Engineer: The target is acyl carrier protein from Rhizosolenia, or possibly one domain of it, and the binder is a 92-residue minibinder.

Target sequence: MNESEIFEKVKKEICIQLPLNDPSKITRNSDYLNDLGADSLDVIELVMKFEYEFNMEINDRAASKIETVQDTIDYILKFQNKEILY

Starting binder: MKELMKKYDEIEKQLIKEAKEAVKLGKSEKDLHAIKMKYGKKLKKEVEKAAAENGVTDEKDIFIIMFPLMRKLKKQLNKQLKKLRKKLGLPN

In silico complex, binder last:
Amino acid sequence: MNESEIFEKVKKEICIQLPLNDPSKITRNSDYLNDLGADSLDVIELVMKFEYEFNMEINDRAASKIETVQDTIDYILKFQNKEILY
Amino acid sequence: MKELMKKYDEIEKQLIKEAKEAVKLGKSEKDLHAIKMKYGKKLKKEVEKAAAENGVTDEKDIFIIMFPLMRKLKKQLNKQLKKLRKKLGLPN
Repeated sequence: MNESEIFEKVKKEICIQLPLNDPSKITRNSDYLNDLGADSLDVIELVMKFEYEFNMEINDRAASKIETVQDTIDYILKFQNKEILY
Repeated sequence: MKELMKKYDEIEKQLIKEAKEAVKLGKSEKDLHAIKMKYGKKLKKEVEKAAAENGVTDEKDIFIIMFPLMRKLKKQLNKQLKKLRKKLGLPN
């Protein structure tokens, strides 16, 4: 799955979790807390949704470092690249 | 830690009870989300209290404690609601 496909899936999950009126406002540089109006509980919920969506495990320390949409994309890509190599 | 897990168990029971009642009354997904967030906030307060008693106040350390508990809470809630919706013939 390429970065653009990951971004679209992540954006859909964000729109389901957060009461955003306009999903086009979500950019790769959007900060969950500061730009998208998420609180820390929203971020925890999103991380768990991403684990399910991408069939992956995001440990607690990695989850605590995810601040932007791009951070999410980067982690998913890193996981998928490791899985491909093994 | 035992004291926190007792509070967790109480919060889990209250969340499941209120969420089941909301499903039975045909409440919206927005209403269910509000219930989940209410009990998530209650759990966060209990985690913060327990952490502070052990000298832990850093938000990242609080997040690390919260994450597995919220994961457990969501898993149990989703299991119970799926079971209830199936019993009532409601869509998932």

Where do they meet?

Analyst: On a mostly helical target surface, where nonpolar L41, V43, I44, V47 and M48 lie among acidic D39, E45, E51 and D60. The binder faces it with its second and third helices. All structures and binding outcomes here are computed, and none has experimental support. Each mutant changes the binder and is compared with the parent, the best design so far.

Engineer: What do F63→H and P68→Y do together?

Analyst: Both are in helix 3, where F63 rests on target V43, I44, A63 and S64, and P68 on target D60. The pair is predicted to impair binding, leaving no reliable pose. Histidine may be too polar for that patch, though the bulky tyrosine could also be responsible.

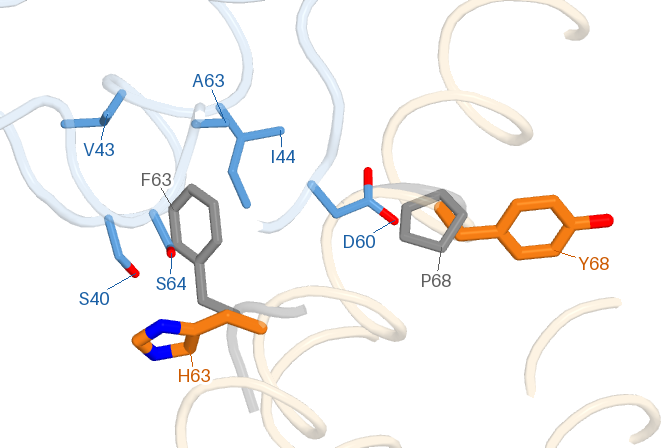
F63→H and P68→Y on the parent's pose near target V43, I44 and D60, with old side chains gray, new ones orange and target residues blue. In every panel, a dashed line is a polar contact in that particular model; the text goes by what most predictions agree on, which may be fewer bonds.

Engineer: And K60→A with F63→N?

Analyst: Binder K60 only grazes target S64, while F63 covers the nonpolar patch. This mutant is less likely to bind, by the model, and its placement is uncertain. Trading the ring for a small amide seems the likelier cause.

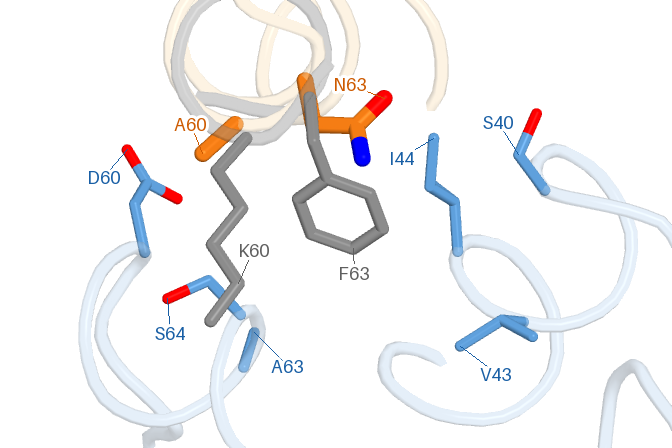
F63→N and K60→A, with target V43, I44, A63 and S64.

Engineer: What about M66→E alone?

Analyst: M66, in helix 3, lightly brushes target L41 and I44. The substitution is predicted to be harmful, and no clear pose emerges. A carboxylate probably pays to shed water beside those hydrocarbon side chains.

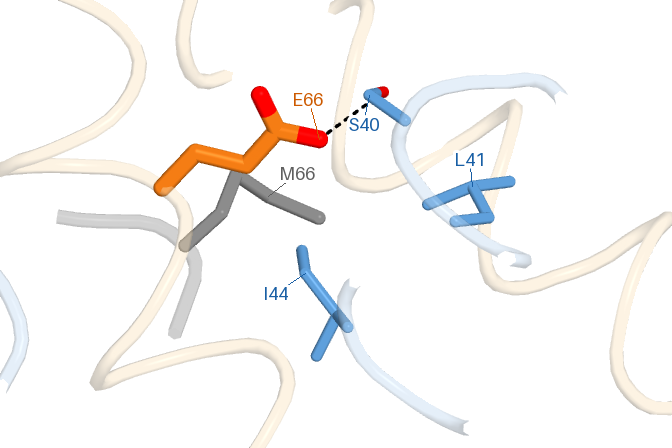
M66→E beside target S40, L41 and I44.

Engineer: How about G40→R and K60→Y?

Analyst: G40, in helix 2, just reaches target L41, and K60 skims target S64. The modelled interface deteriorates, with no dependable arrangement. Either larger side chain might crowd the site.

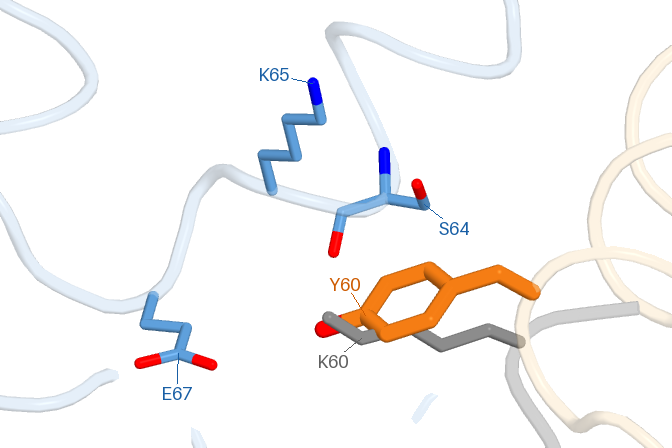
K60→Y on the parent's pose, near target S64, K65 and E67.

Engineer: What happens with I64→R?

Analyst: I64, in helix 3, has marginal contact with target D60. The change is predicted to be harmless, and the parent stays. The arginine lands near target R61, where repulsion may offset any benefit of positive charge on an acidic target.

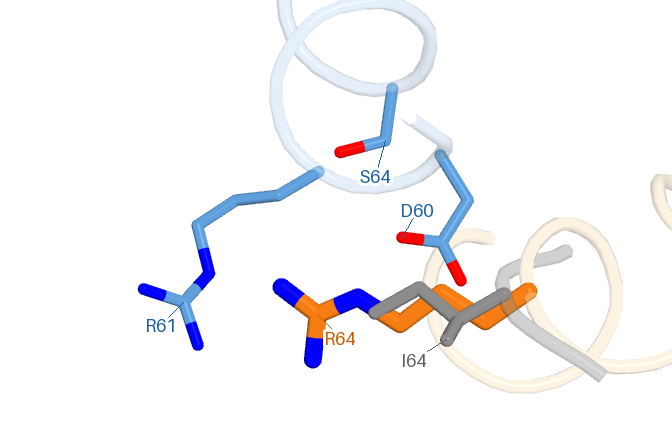
I64→R, with target D60, R61 and S64.

Engineer: And V23→L with P68→V?

Analyst: V23, in helix 1, has no lasting target contact, and P68 lies against target D60. Predicted binding is about the same, so neither is kept. Valine also packs on D60, while L23 stays off the target. Binder I64 and M66 gain packing, but binder K44 loses its hydrogen bond to target S40 and binder F67 leaves target M48, perhaps an even trade.

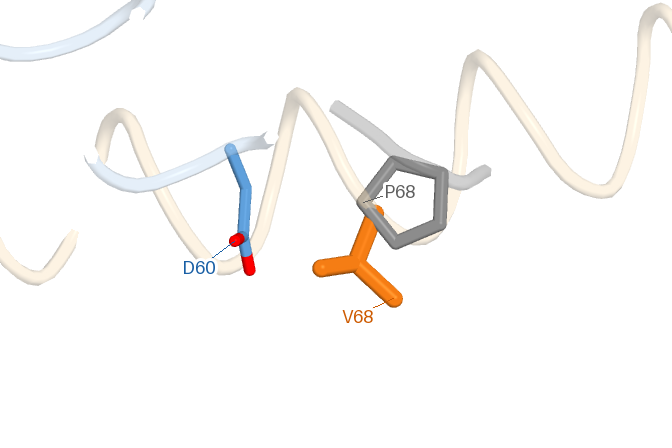
P68→V next to target D60.

Engineer: What of M70→L and R71→F?

Analyst: Both are in helix 3. M70 lies on target L41 and I44. R71 leans on target M48, forms a salt bridge with E51 and hydrogen-bonds to the I58 backbone. The mutant is predicted to impair binding and has no convincing pose. Phenylalanine can make neither polar link, a plausible cause, though leucine may contribute.

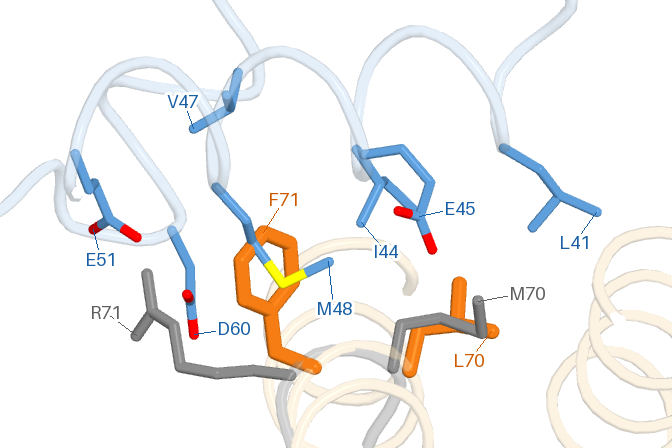
R71→F and M70→L on the parent's pose, with target L41, I44, M48 and E51.

Engineer: Take F63→D with K74→R.

Analyst: F63 sits over target V43 and I44, while K74, in helix 3, pairs with target E45 and rests on M48. The model makes binding less likely and settles on no pose. Arginine preserves the positive charge, so I suspect the aspartate facing a nonpolar surface.

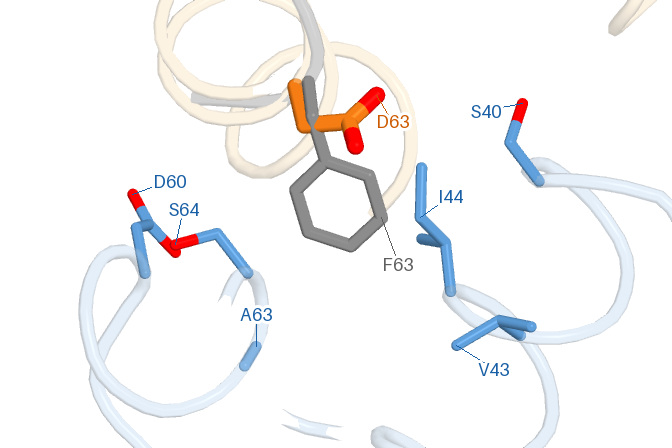
F63→D, with target V43, I44, A63 and S64.

Engineer: What about K36→E, K41→Q and M66→L together?

Analyst: In helix 2, K36 has no persistent contact and K41 grazes target D39 and L41. M66 brushes target L41 and I44. The modelled interface improves, and this becomes the parent. Binder Q41 hydrogen-bonds to target D39 and packs on L41, while binder L66 settles on target I44. Those contacts may outweigh placing E36 near the like-charged target E45, but no single substitution can take the credit.

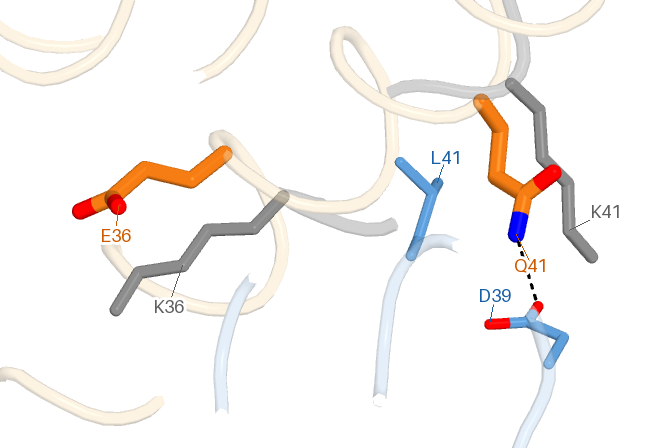
K41→Q and K36→E, with target D39 and L41.

Engineer: On that parent, what does F67→L do?

Analyst: F67, in helix 3, spans target I44, V47, D60 and A63. The substitution is predicted to be neutral and is not adopted. Leucine retains only I44 and D60, and binder K44 loses its bond to target S40. New contacts may compensate: binder M37 reaches target E45, binder E59 bonds to target S40, and binder R71 pairs with target D60.

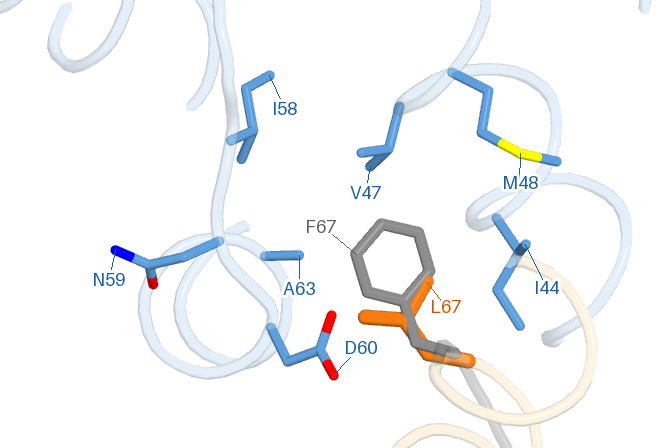
F67→L, with target I44, V47, D60 and A63.

Engineer: And L66→I?

Analyst: L66 rests on target I44. Its isomer is predicted to be harmful. Isoleucine still meets I44, but the hydrogen bond from binder K44 to target S40 disappears. Branching next to the backbone suits a helix less well and may shift the packing.

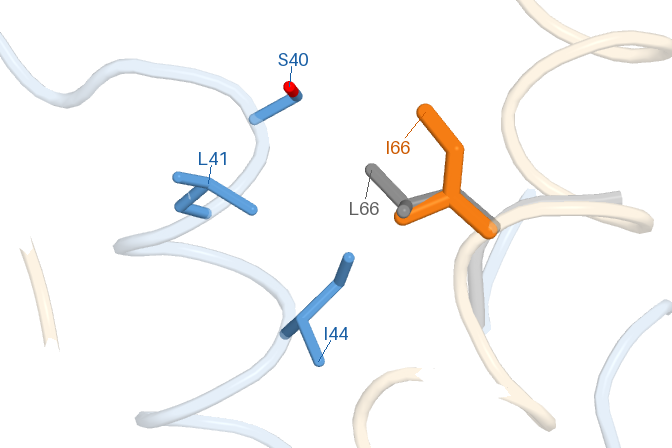
L66→I beside target S40, L41 and I44.

Engineer: What about E59→M with L66→V?

Analyst: Binder E59 has no regular partner on the target, and L66 contacts target I44. The modelled interface deteriorates sharply, with no trustworthy pose. Valine branches like isoleucine and is shorter, which fits the previous result, although M59 may share the blame.

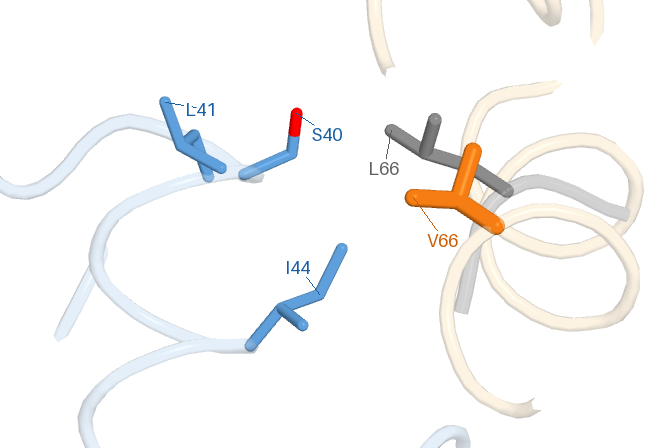
L66→V beside target S40, L41 and I44.

Engineer: Suppose F67→L comes with L15→F?

Analyst: L15, in helix 1, makes no steady target contact, and F67 covers target I44, V47, D60 and A63. The pair is predicted to improve binding and is carried forward. L67 again holds I44 and D60. Binder H33 gains a hydrogen bond to target Q17, binder M37 packs on target E45, and binder K44 forms a salt bridge with target D39. Since L67 alone is neutral, F15 appears to matter. It stays off the target, so it may act through the binder's own packing.

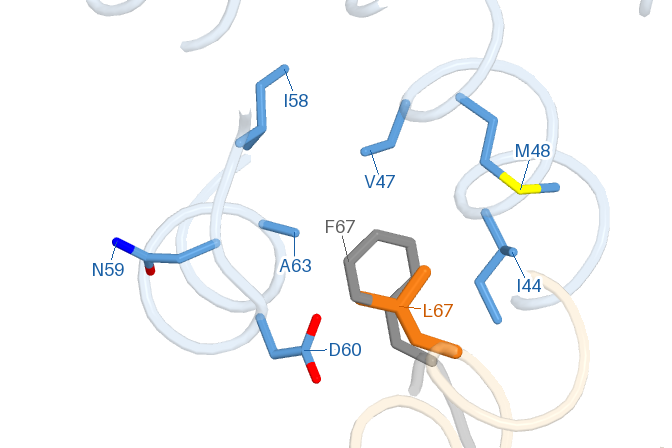
F67→L, with target I44, V47, D60 and A63.

Engineer: How do K44→L, F63→S and M70→D fare?

Analyst: Binder K44 pairs with target D39, F63 covers the patch around target V43 and I44, and M70 lies on target L41 and I44. This mutant is far less likely to bind, by the model, and lacks a credible pose. It gives up a salt bridge and two nonpolar side chains at once, and their costs cannot be separated.

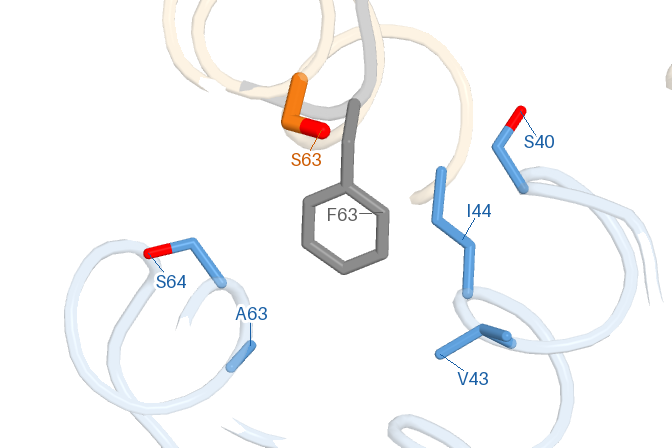
F63→S on the parent's pose, with target V43, I44, A63 and S64.

Engineer: What about the reversion Q41→K?

Analyst: Binder Q41 bonds to target D39 and packs on L41. Reverting is predicted to be harmless, and the parent keeps glutamine. Lysine merely skims L41, so those contacts look dispensable here, and the earlier triple mutant may owe more to its other substitutions.

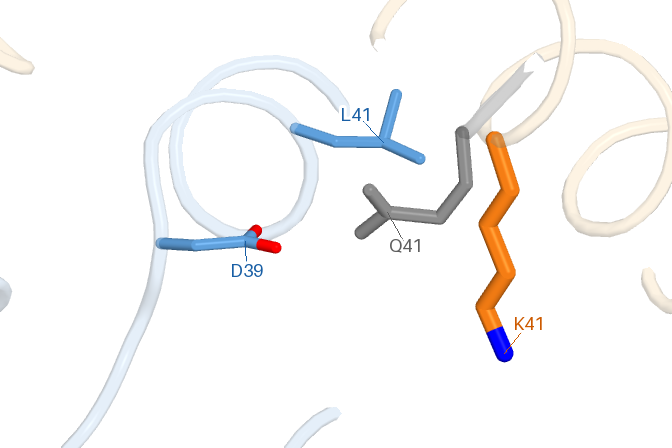
Q41→K, with target D39 and L41.

Engineer: And P68→Q?

Analyst: In this parent, P68 hardly reaches target D60. The substitution is predicted to be very helpful, giving a new parent. Glutamine hydrogen-bonds to D60. Binder E36, K60 and I64 gain packing on target E45, S64 and D60 respectively, although binder K44 lets go of target D39 and binder E59 of target S40. Removing proline may relax the helix, but valine brings no gain in its earlier pairing, so the hydrogen bond probably matters.

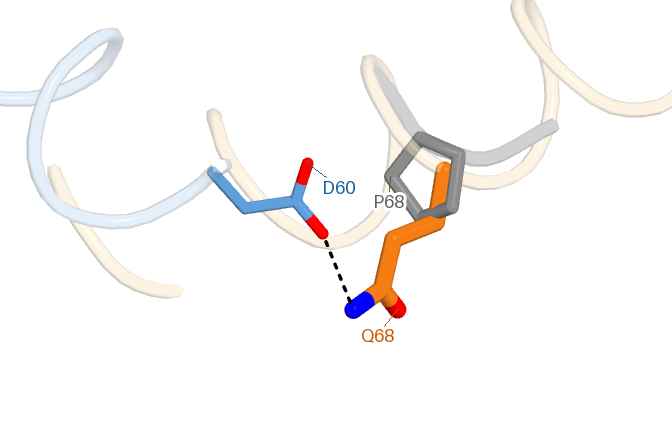
P68→Q next to target D60.

Engineer: What do D61→N, M70→F and R71→F do?

Analyst: Binder D61 pairs with target R61, and M70 rests on target L41 and I44. R71 forms salt bridges with target E51 and D60 and bonds to the I58 backbone. The modelled interface deteriorates greatly. N61 has no stable contact, F70 lies on target I44 and M48, and F71 on target N59 and D60. Aromatic packing apparently fails to replace the lost charge pairs.

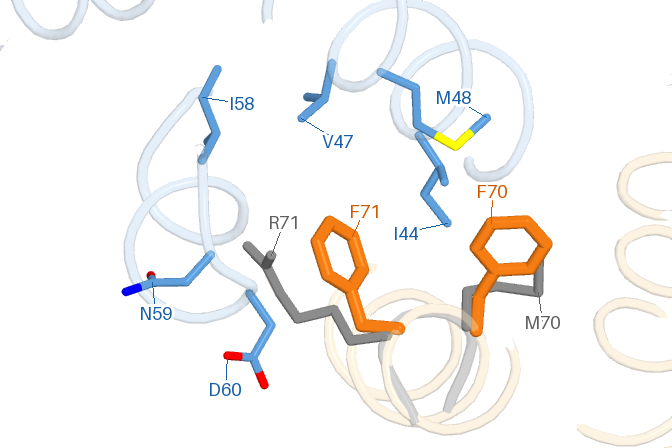
R71→F and M70→F, with the old binder laid onto the new pose, near target I44, M48, N59 and D60.

Engineer: And F63→W with R71→L?

Analyst: F63 fits against target V43, I44, A63 and S64, while R71 links target E51, D60 and I58. The pair is predicted to impair binding severely, and no firm pose results. Leucine cannot make those polar links, and tryptophan may be too large.

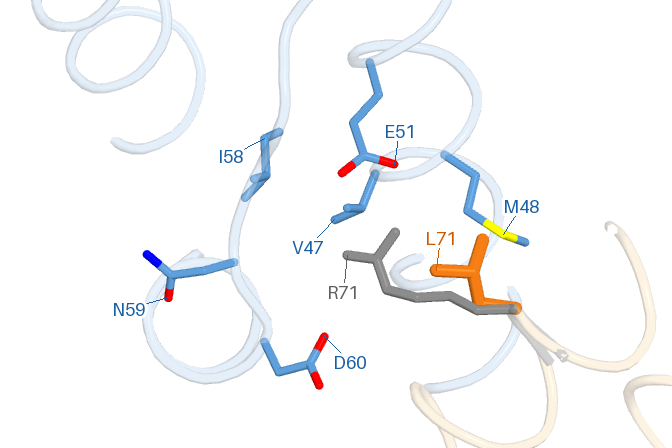
R71→L on the parent's pose, with target E51, I58 and D60.

Engineer: What about Q41→R with R71→E?

Analyst: Binder Q41 contacts target D39 and L41, and R71 sits between target E51 and D60. This mutant is much less likely to bind, by the model, with its position unresolved. Position 41 tolerates lysine, so the likelier culprit is a negative charge placed between acidic residues.

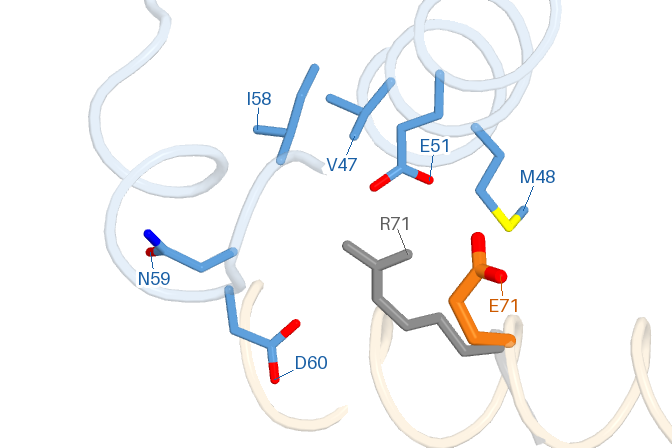
R71→E on the parent's pose, with target E51, I58 and D60.

Engineer: Which design comes out best overall?

Analyst: The one carrying L15→F, K36→E, K41→Q, M66→L, F67→L and P68→Q. Its modelled interface is confident and far better than the starting one.

Final binder: MKELMKKYDEIEKQFIKEAKEAVKLGKSEKDLHAIEMKYGQKLKKEVEKAAAENGVTDEKDIFIILLQLMRKLKKQLNKQLKKLRKKLGLPN

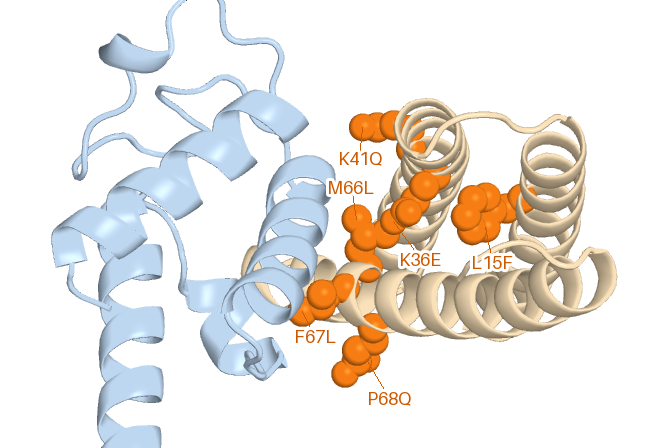
The final complex, with the target pale blue, the binder pale orange and side chains that differ from the start as orange spheres.

Engineer: So what does this target want from a binder?

Analyst: The predictions favor a nonpolar center around target L41, V43 and I44, covered by binder F63, L66, L67 and M70. Position 66 does best with leucine, while 67 accepts leucine or phenylalanine. Around that center they favor matched polar partners: binder R71 for target E51, D60 and the I58 backbone, and binder Q68 for target D60, the clearest single gain. Binder D61 and H33 add links to target R61 and Q17, though their value is not isolated. Binder position 41 takes glutamine or lysine, and F15 seems to help indirectly.

The predictions argue against acidic or small polar side chains in the center, and against isoleucine or valine at binder position 66. Every mutant replacing binder F63 or R71 also fares worse in the model. Each carries other substitutions too, but the pattern favors keeping that ring on the nonpolar patch and that positive charge between the target's acids.